Designing a minibinder against a VRR-NUC domain protein

The target is a VRR-NUC domain-containing protein from Pseudomonadota, and the sequence used may be just one domain of it.

Target sequence: MENIVKLIEQTAVPGTVIPKPKARGDFIVKGWGRRRGERALVYKIPNHNDERKPYEKGITESEWVAAHNRLNEAGDVTREWFRCALTQCNAEGSCNFTTIGGVFELLGAARYAERGTYVKV

The site spans helices, strands and loops. It is rich in lysine and arginine, with a nonpolar patch around the target's Phe27, Ile45 and Tyr55. The binder has 94 residues and meets this surface with its second and third helices.

Starting design: QAEFAEFLRALRLFLEFQGLAGASPEFQRLIFELFEQQFAQSYEFFQRQRGEPGTEEERRRQFREHRQHFFEYELEEAADDIFRRAQRRLAAQQ

Modelled complex:
Amino acid sequence: MENIVKLIEQTAVPGTVIPKPKARGDFIVKGWGRRRGERALVYKIPNHNDERKPYEKGITESEWVAAHNRLNEAGDVTREWFRCALTQCNAEGSCNFTTIGGVFELLGAARYAERGTYVKV
Amino acid sequence: QAEFAEFLRALRLFLEFQGLAGASPEFQRLIFELFEQQFAQSYEFFQRQRGEPGTEEERRRQFREHRQHFFEYELEEAADDIFRRAQRRLAAQQ
Repeated sequence: MENIVKLIEQTAVPGTVIPKPKARGDFIVKGWGRRRGERALVYKIPNHNDERKPYEKGITESEWVAAHNRLNEAGDVTREWFRCALTQCNAEGSCNFTTIGGVFELLGAARYAERGTYVKV
Repeated sequence: QAEFAEFLRALRLFLEFQGLAGASPEFQRLIFELFEQQFAQSYEFFQRQRGEPGTEEERRRQFREHRQHFFEYELEEAADDIFRRAQRRLAAQQ
């Protein structure tokens, strides 16, 4: 199996729009940075109060690996799993769950099945 | 503290709009507790990212910005899971 972080780097390049099940403006890949002491994929979220200062959140390399392992081993990633397994990721923002799912959709690894669930493709 | 009171008022309105007003007082309390916890945790990360505010006006602005972000992009995503957690906690107290 290819290194999931490498696949994400090749697909979720800066400027890529991350699919969300409920569109409220574009969540856009900013690039790789640092979050929670680790290298992380950082994305921008619209800030209607100041378009020059978007909100930013990130998902670390270890979090990507854990989510991909979960997807392959269990056949899905669920919000309950996300909250329990990726506690710091969830604490930074609940929307990180659908960012993980959306990036997996860009890779062709998962699809949105219902609220709180992405299933392996 | 005035900013947090605004958050609680907004959260109450959201929950009433979702039809929660008819739920038991204990279920409503658990829902508020879980949303409040989620908001506080995410606000802490937001503050770390933005840095310490230099003025009281900047602090109030940062809080309002995060509240708006939370209600627009995070609350609905977390809601179903929070409702299930509250239901499980209530059942466990029985």

All structures and effects described here are computed predictions, untested by experiment. Each mutant is compared with the parent, the best design up to that point. Substitutions are always in the binder.

1. What follows from changing glutamine 38 to asparagine and phenylalanine 45 to tyrosine in helix 2, and glutamate 74 to threonine in helix 3? The mutant is predicted to bind far more weakly. Tyr45 adds a hydrogen bond to target Arg36, but the shorter Asn38 loses the one to target Asn90. Thr74 gives up a salt bridge with target Lys57 and a backbone hydrogen bond to Ser94. These losses probably outweigh the gain.

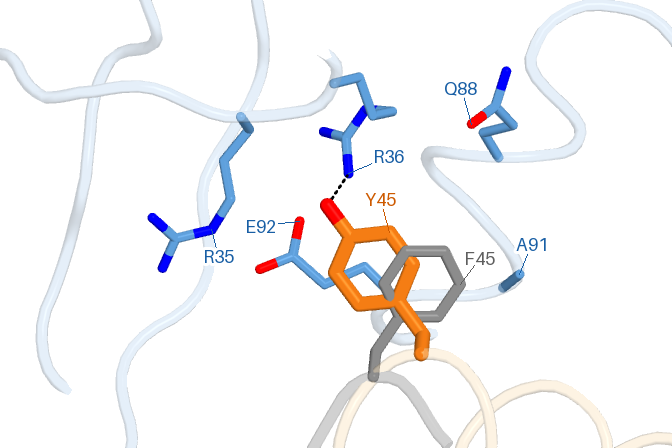
Binder phenylalanine 45 to tyrosine near target Arg36, Ala91 and Glu92, with the old side chain gray, the new one orange and target residues blue. In every panel, a dashed line is a polar contact in that particular model; the text counts only contacts that most of the models share.

2. How does the design fare with glutamine 49 to tyrosine in helix 2, plus histidine 69 to methionine and aspartate 81 to glutamine in helix 3? Predicted affinity is much lower. Met69 keeps histidine's packing but cannot replace its hydrogen bond to target Lys57, and neutral Gln81 forfeits the salt bridge with target Arg83. Tyr49 trades target Glu56 for Gln88, and the binder shifts position.

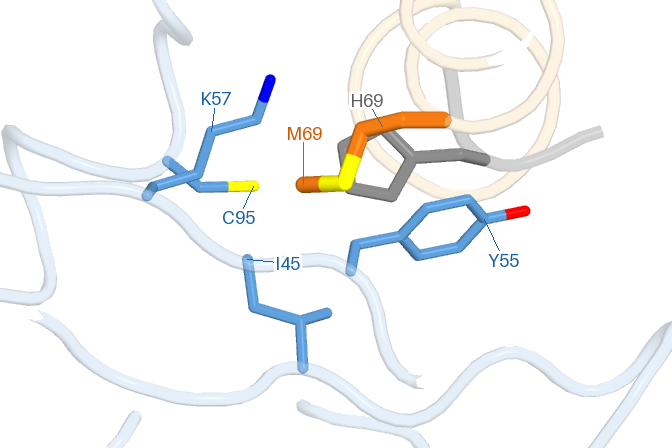
Binder histidine 69 to methionine beside target Ile45, Tyr55, Lys57 and Cys95.

3. What is the effect of glutamine 38 to leucine, arginine 50 to isoleucine and tyrosine 73 to histidine? Computed binding goes down. Ile50 removes a positive charge near target Lys53, but Leu38 cannot hydrogen bond to target Asn90. In helix 3, the smaller His73 still touches the nonpolar patch and bonds to the backbone of target Pro46, yet loses tyrosine's hydrogen bonds to Arg24 and His48.

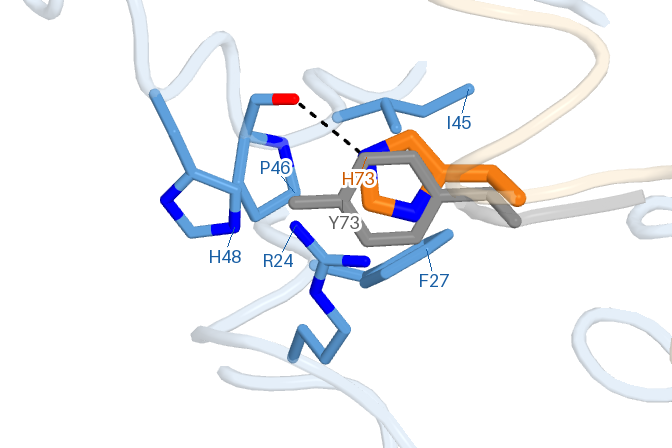
Binder tyrosine 73 to histidine among target Arg24, Phe27, Ile45, Pro46 and His48.

4. What if glutamine 49 to tyrosine is paired with histidine 69 to tryptophan? Predicted affinity is about the same. Trp69 lies against target Tyr55, Lys57 and Gly93 without histidine's hydrogen bond, while Tyr49 leaves target Glu56 to touch Arg35 and bond to the Arg36 backbone. Gains and losses may cancel, and the parent stays.

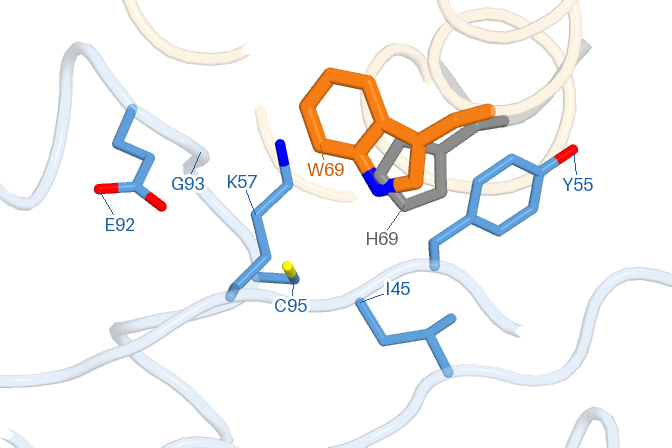
Binder histidine 69 to tryptophan near target Tyr55, Lys57 and Gly93.

5. What comes of phenylalanine 45 to asparagine, arginine 50 to asparagine and glutamine 68 to isoleucine? The combination is computed to be unfavorable. Asn45 lacks the ring that reached target Arg36, Asn50 makes no lasting contact, and nonpolar Ile68 drops the hydrogen bond to target Asn49. Helix 2 also loses the contacts that Gln38, Gln41 and Ser42 make with target Asn90 and Ala91.

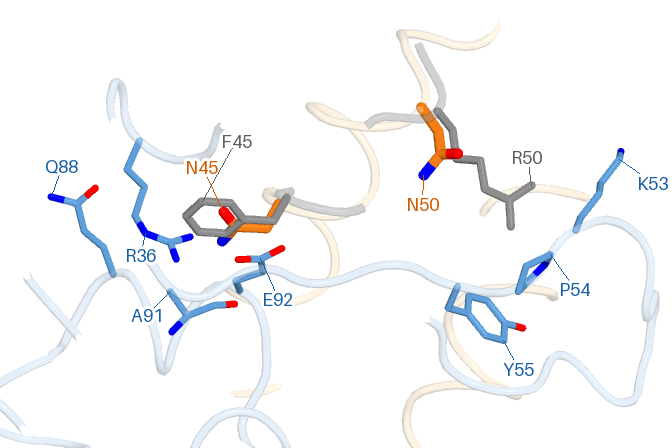
Binder phenylalanine 45 to asparagine and arginine 50 to asparagine, with target Arg36, Lys53, Ala91 and Glu92.

6. Within helix 3, what do glutamate 65 to methionine, glutamate 74 to aspartate and alanine 78 to phenylalanine do? This mutant is predicted to bind more weakly. Asp74 keeps its charge and bonds to target Ser94, but seems too short for the Lys57 salt bridge. Met65 touches target Tyr55 without the earlier backbone hydrogen bond. Phe78 gains packing against target Asn90 and Ser94, while the binder's Gln38 loses its bond to Asn90.

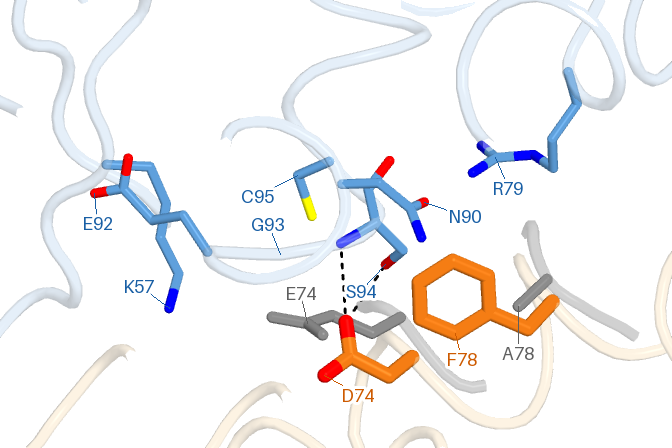
Binder glutamate 74 to aspartate and alanine 78 to phenylalanine, with target Lys57, Asn90 and Ser94.

7. What happens with phenylalanine 46 to arginine, alanine 78 to leucine and aspartate 81 to tyrosine? Computed binding goes down sharply, and the binder cannot be placed reliably. In the parent, Phe46 rests against target Tyr55, Ala78 only grazes the target, and Asp81 pairs with target Arg83. Adding positive charge while removing negative charge plausibly suits this basic surface poorly.

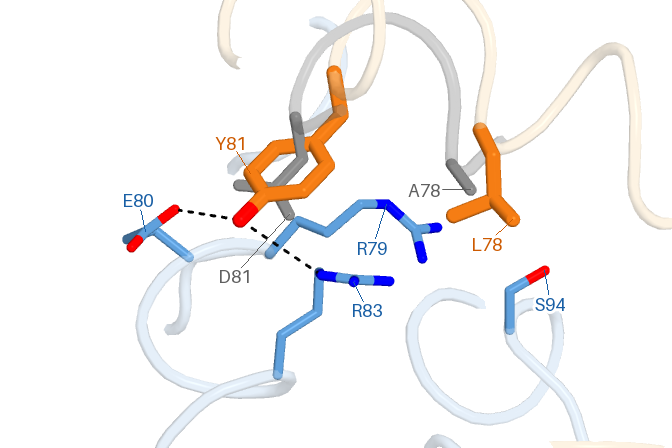
Binder aspartate 81 to tyrosine and alanine 78 to leucine, with target Arg79, Arg83 and Ser94.

8. How do glutamate 77 to arginine and arginine 85 to tyrosine, both in helix 3, affect the design? They are computed to be highly unfavorable, leaving the binding position uncertain. The parent's Glu77 forms a salt bridge with target Arg79 and a hydrogen bond to Thr98. Reversing its charge probably brings repulsion that outweighs any relief from removing the binder's Arg85 beside target Arg83.

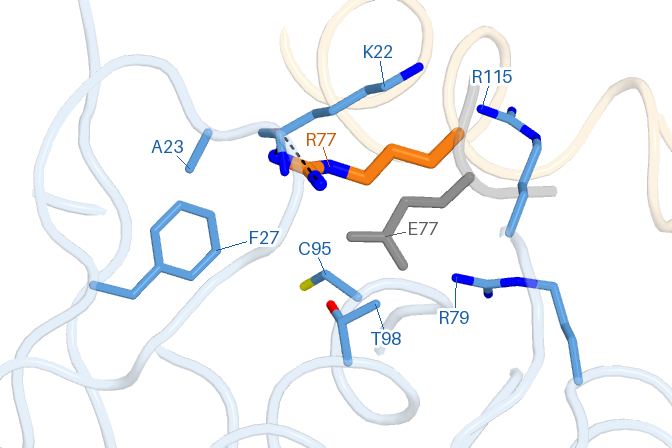
Binder glutamate 77 to arginine near target Arg79, Cys95 and Thr98.

9. What results from serine 42 to aspartate, glutamate 74 to serine and arginine 85 to lysine? Predicted affinity is far lower, and no trustworthy complex emerges. Ser74 has neither the charge nor the length to pair with target Lys57. Asp42 could disturb the close backbone contact between helix 2 and target Ala91, while Lys85 keeps a positive charge at the position facing target Arg83.

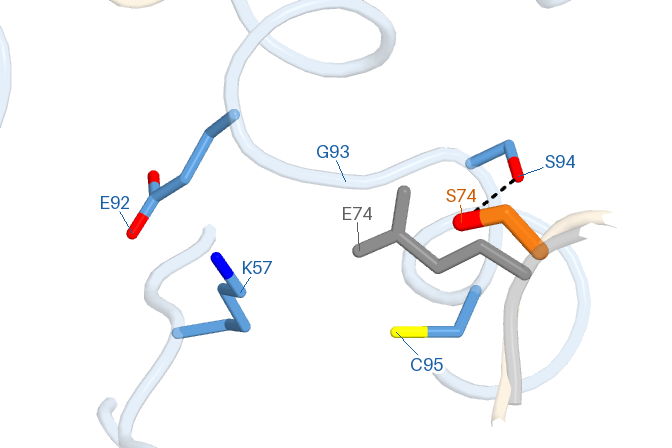
Binder glutamate 74 to serine near target Lys57, Gly93, Ser94 and Cys95.

10. What about glutamine 41 to tryptophan, glutamate 77 to serine and aspartate 80 to methionine? The mutant is predicted to bind much more weakly, with no dependable placement. Trp41 adds bulk where glutamine meets target Ala91. The other substitutions remove acids facing target Arg79 and, more loosely, Arg115, so lost charge pairing is a likely contributor.

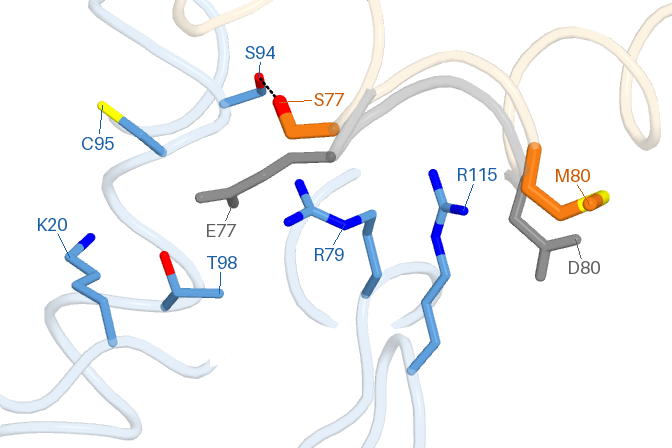
Binder glutamate 77 to serine and aspartate 80 to methionine, with target Arg79, Thr98 and Arg115.

11. How does the binder respond to glutamate 65 to asparagine, tyrosine 73 to isoleucine and glutamate 77 to proline? Computed binding goes down steeply. Asn65 adds a hydrogen bond to target Asn49, but Ile73, though still on the nonpolar patch, loses tyrosine's hydrogen bonds. Pro77 retains only the backbone bond to target Arg79, giving up the salt bridge, and may also strain helix 3.

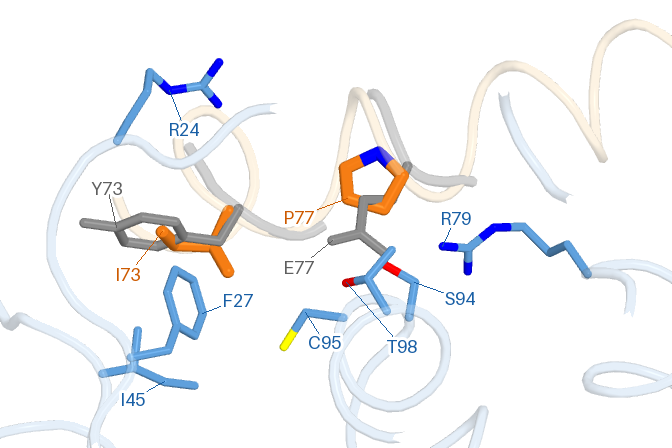
Binder tyrosine 73 to isoleucine and glutamate 77 to proline, with target Phe27, Ile45, Arg79 and Thr98.

12. What is the effect of phenylalanine 45 to tyrosine with alanine 78 to methionine? This mutant is predicted to bind more tightly and becomes the parent. Tyr45 stays against target Ala91 and Glu92 but leaves Arg36. Flexible Met78 settles against target Ser94, which alanine hardly reaches. That added packing may help, although neither substitution is tested alone.

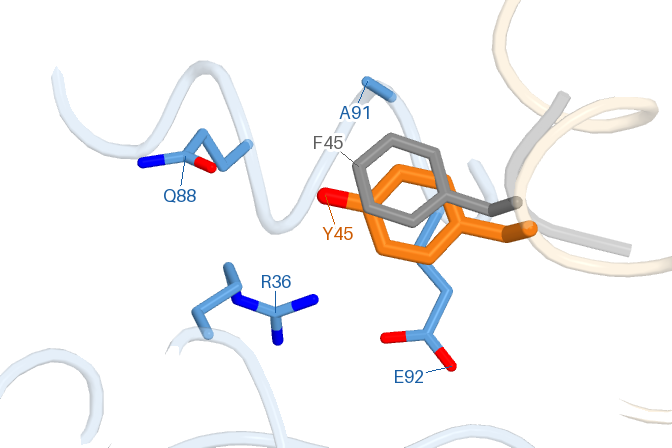
Binder phenylalanine 45 to tyrosine beside target Arg36, Gln88, Ala91 and Glu92.

13. What follows from tyrosine 73 to glutamine, glutamate 77 to glycine and methionine 78 to lysine? Predicted affinity is much lower, and the model finds no convincing arrangement. Helix 3 loses the ring covering target Phe27 and Ile45 and the acid paired with target Arg79. Glycine also tends to loosen helices, and Lys78 brings positive charge to an already basic site.

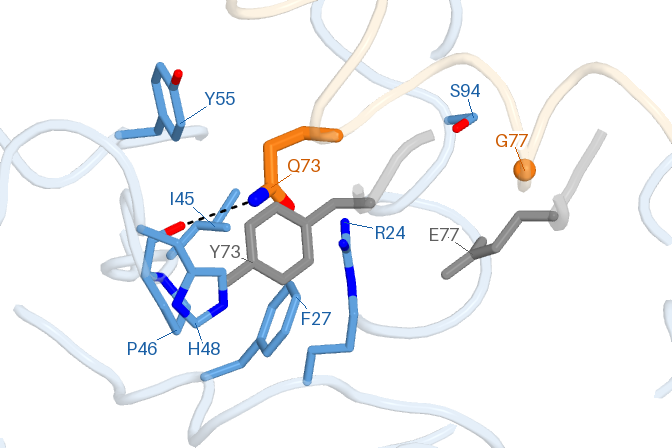
Binder tyrosine 73 to glutamine and glutamate 77 to glycine, with target Arg24, Phe27, Ile45, His48 and Ser94.

14. How do glutamine 49 to arginine and tyrosine 73 to leucine fare? The pair is computed to be unfavorable. Arg49 exchanges its contacts with target Glu56 for a salt bridge to Glu92, but sits near the positive Arg35. Leu73 touches target Ile45 and Tyr55, losing Phe27 and the hydrogen bonds to Arg24, Pro46 and His48. Nonpolar bulk alone seems a poor replacement for tyrosine.

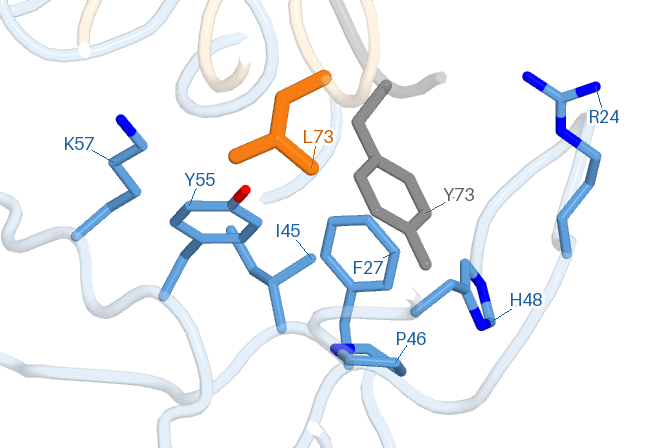
Binder tyrosine 73 to leucine among target Arg24, Phe27, Ile45, His48 and Tyr55.

15. What do leucine 13 to alanine in helix 1, alanine 21 to lysine in a loop and glutamine 68 to arginine in helix 3 do? Computed binding is essentially unchanged, so the parent is kept. Positions 13 and 21 make no lasting contact with the target before or after. Arg68 preserves glutamine's hydrogen bond to target Asn49 and adds packing there.

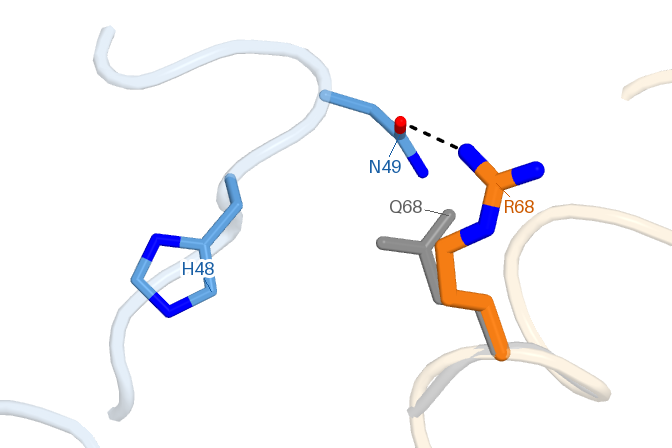
Binder glutamine 68 to arginine near target His48 and Asn49.

16. And if glutamine 68 to arginine comes with alanine 10 to arginine and glutamate 16 to alanine, both in helix 1? Predicted affinity is higher, and this mutant becomes the parent. Arg68 lies against target Asn49 without glutamine's hydrogen bond, and positions 10 and 16 remain off the interface. The contacts do not explain the gain.

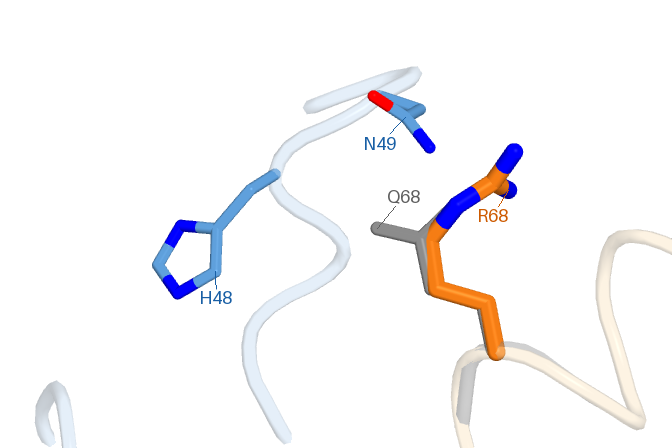
Binder glutamine 68 to arginine beside target His48 and Asn49.

17. What comes of tyrosine 45 to phenylalanine with glutamine 49 to glutamate? Predicted affinity holds about level, and the parent stays. Phe45 regains contact with target Arg36. Glu49 forms a salt bridge with target Arg35, but now faces the like charge of Glu56, whose backbone glutamine bonded to. These effects may offset each other.

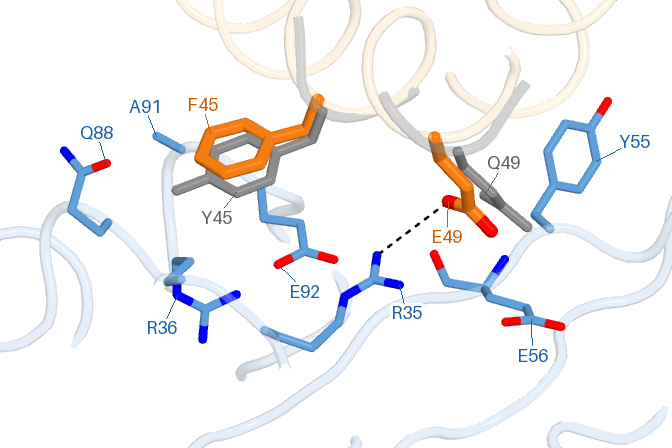
Binder tyrosine 45 to phenylalanine and glutamine 49 to glutamate, with target Arg35, Arg36, Glu56 and Glu92.

The best design is mutant 16, which carries Arg10, Ala16, Tyr45, Arg68 and Met78. It is predicted to bind more tightly than the starting design, and its interface is modelled with confidence.

Final design: QAEFAEFLRRLRLFLAFQGLAGASPEFQRLIFELFEQQFAQSYEYFQRQRGEPGTEEERRRQFREHRRHFFEYELEEMADDIFRRAQRRLAAQQ

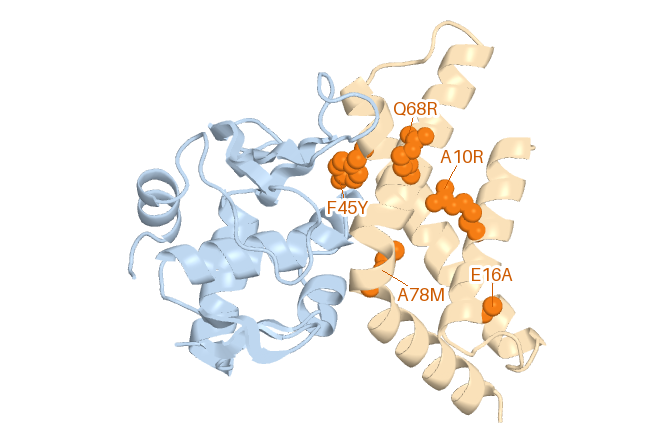
The final complex, with the target pale blue, the binder pale orange and side chains that differ from the start as orange spheres.

Because every mutant combines substitutions, the lessons for single positions are inferences. The predictions favor a helix 3 that presents acids to the target's basic residues: Glu74 to Lys57, Glu77 to Arg79 and Asp81 to Arg83. At 74, length appears to matter as well as charge. They also favor tyrosine at 73, with a ring for target Phe27 and Ile45 and hydrogen bonds to the surrounding loops. Every mutant that replaces one of these binder residues is predicted to bind more weakly, so such changes are best avoided, especially at 77.

In helix 2, the predictions favor keeping Gln38, Gln41 and Ser42 close to target Asn90 and Ala91, with an aromatic ring at 45. Methionine is the preferred residue among those tried at 78, while positions 49, 68 and 69 allow some variation. New contacts at these positions are unlikely to repay the loss of the central salt bridges or Tyr73.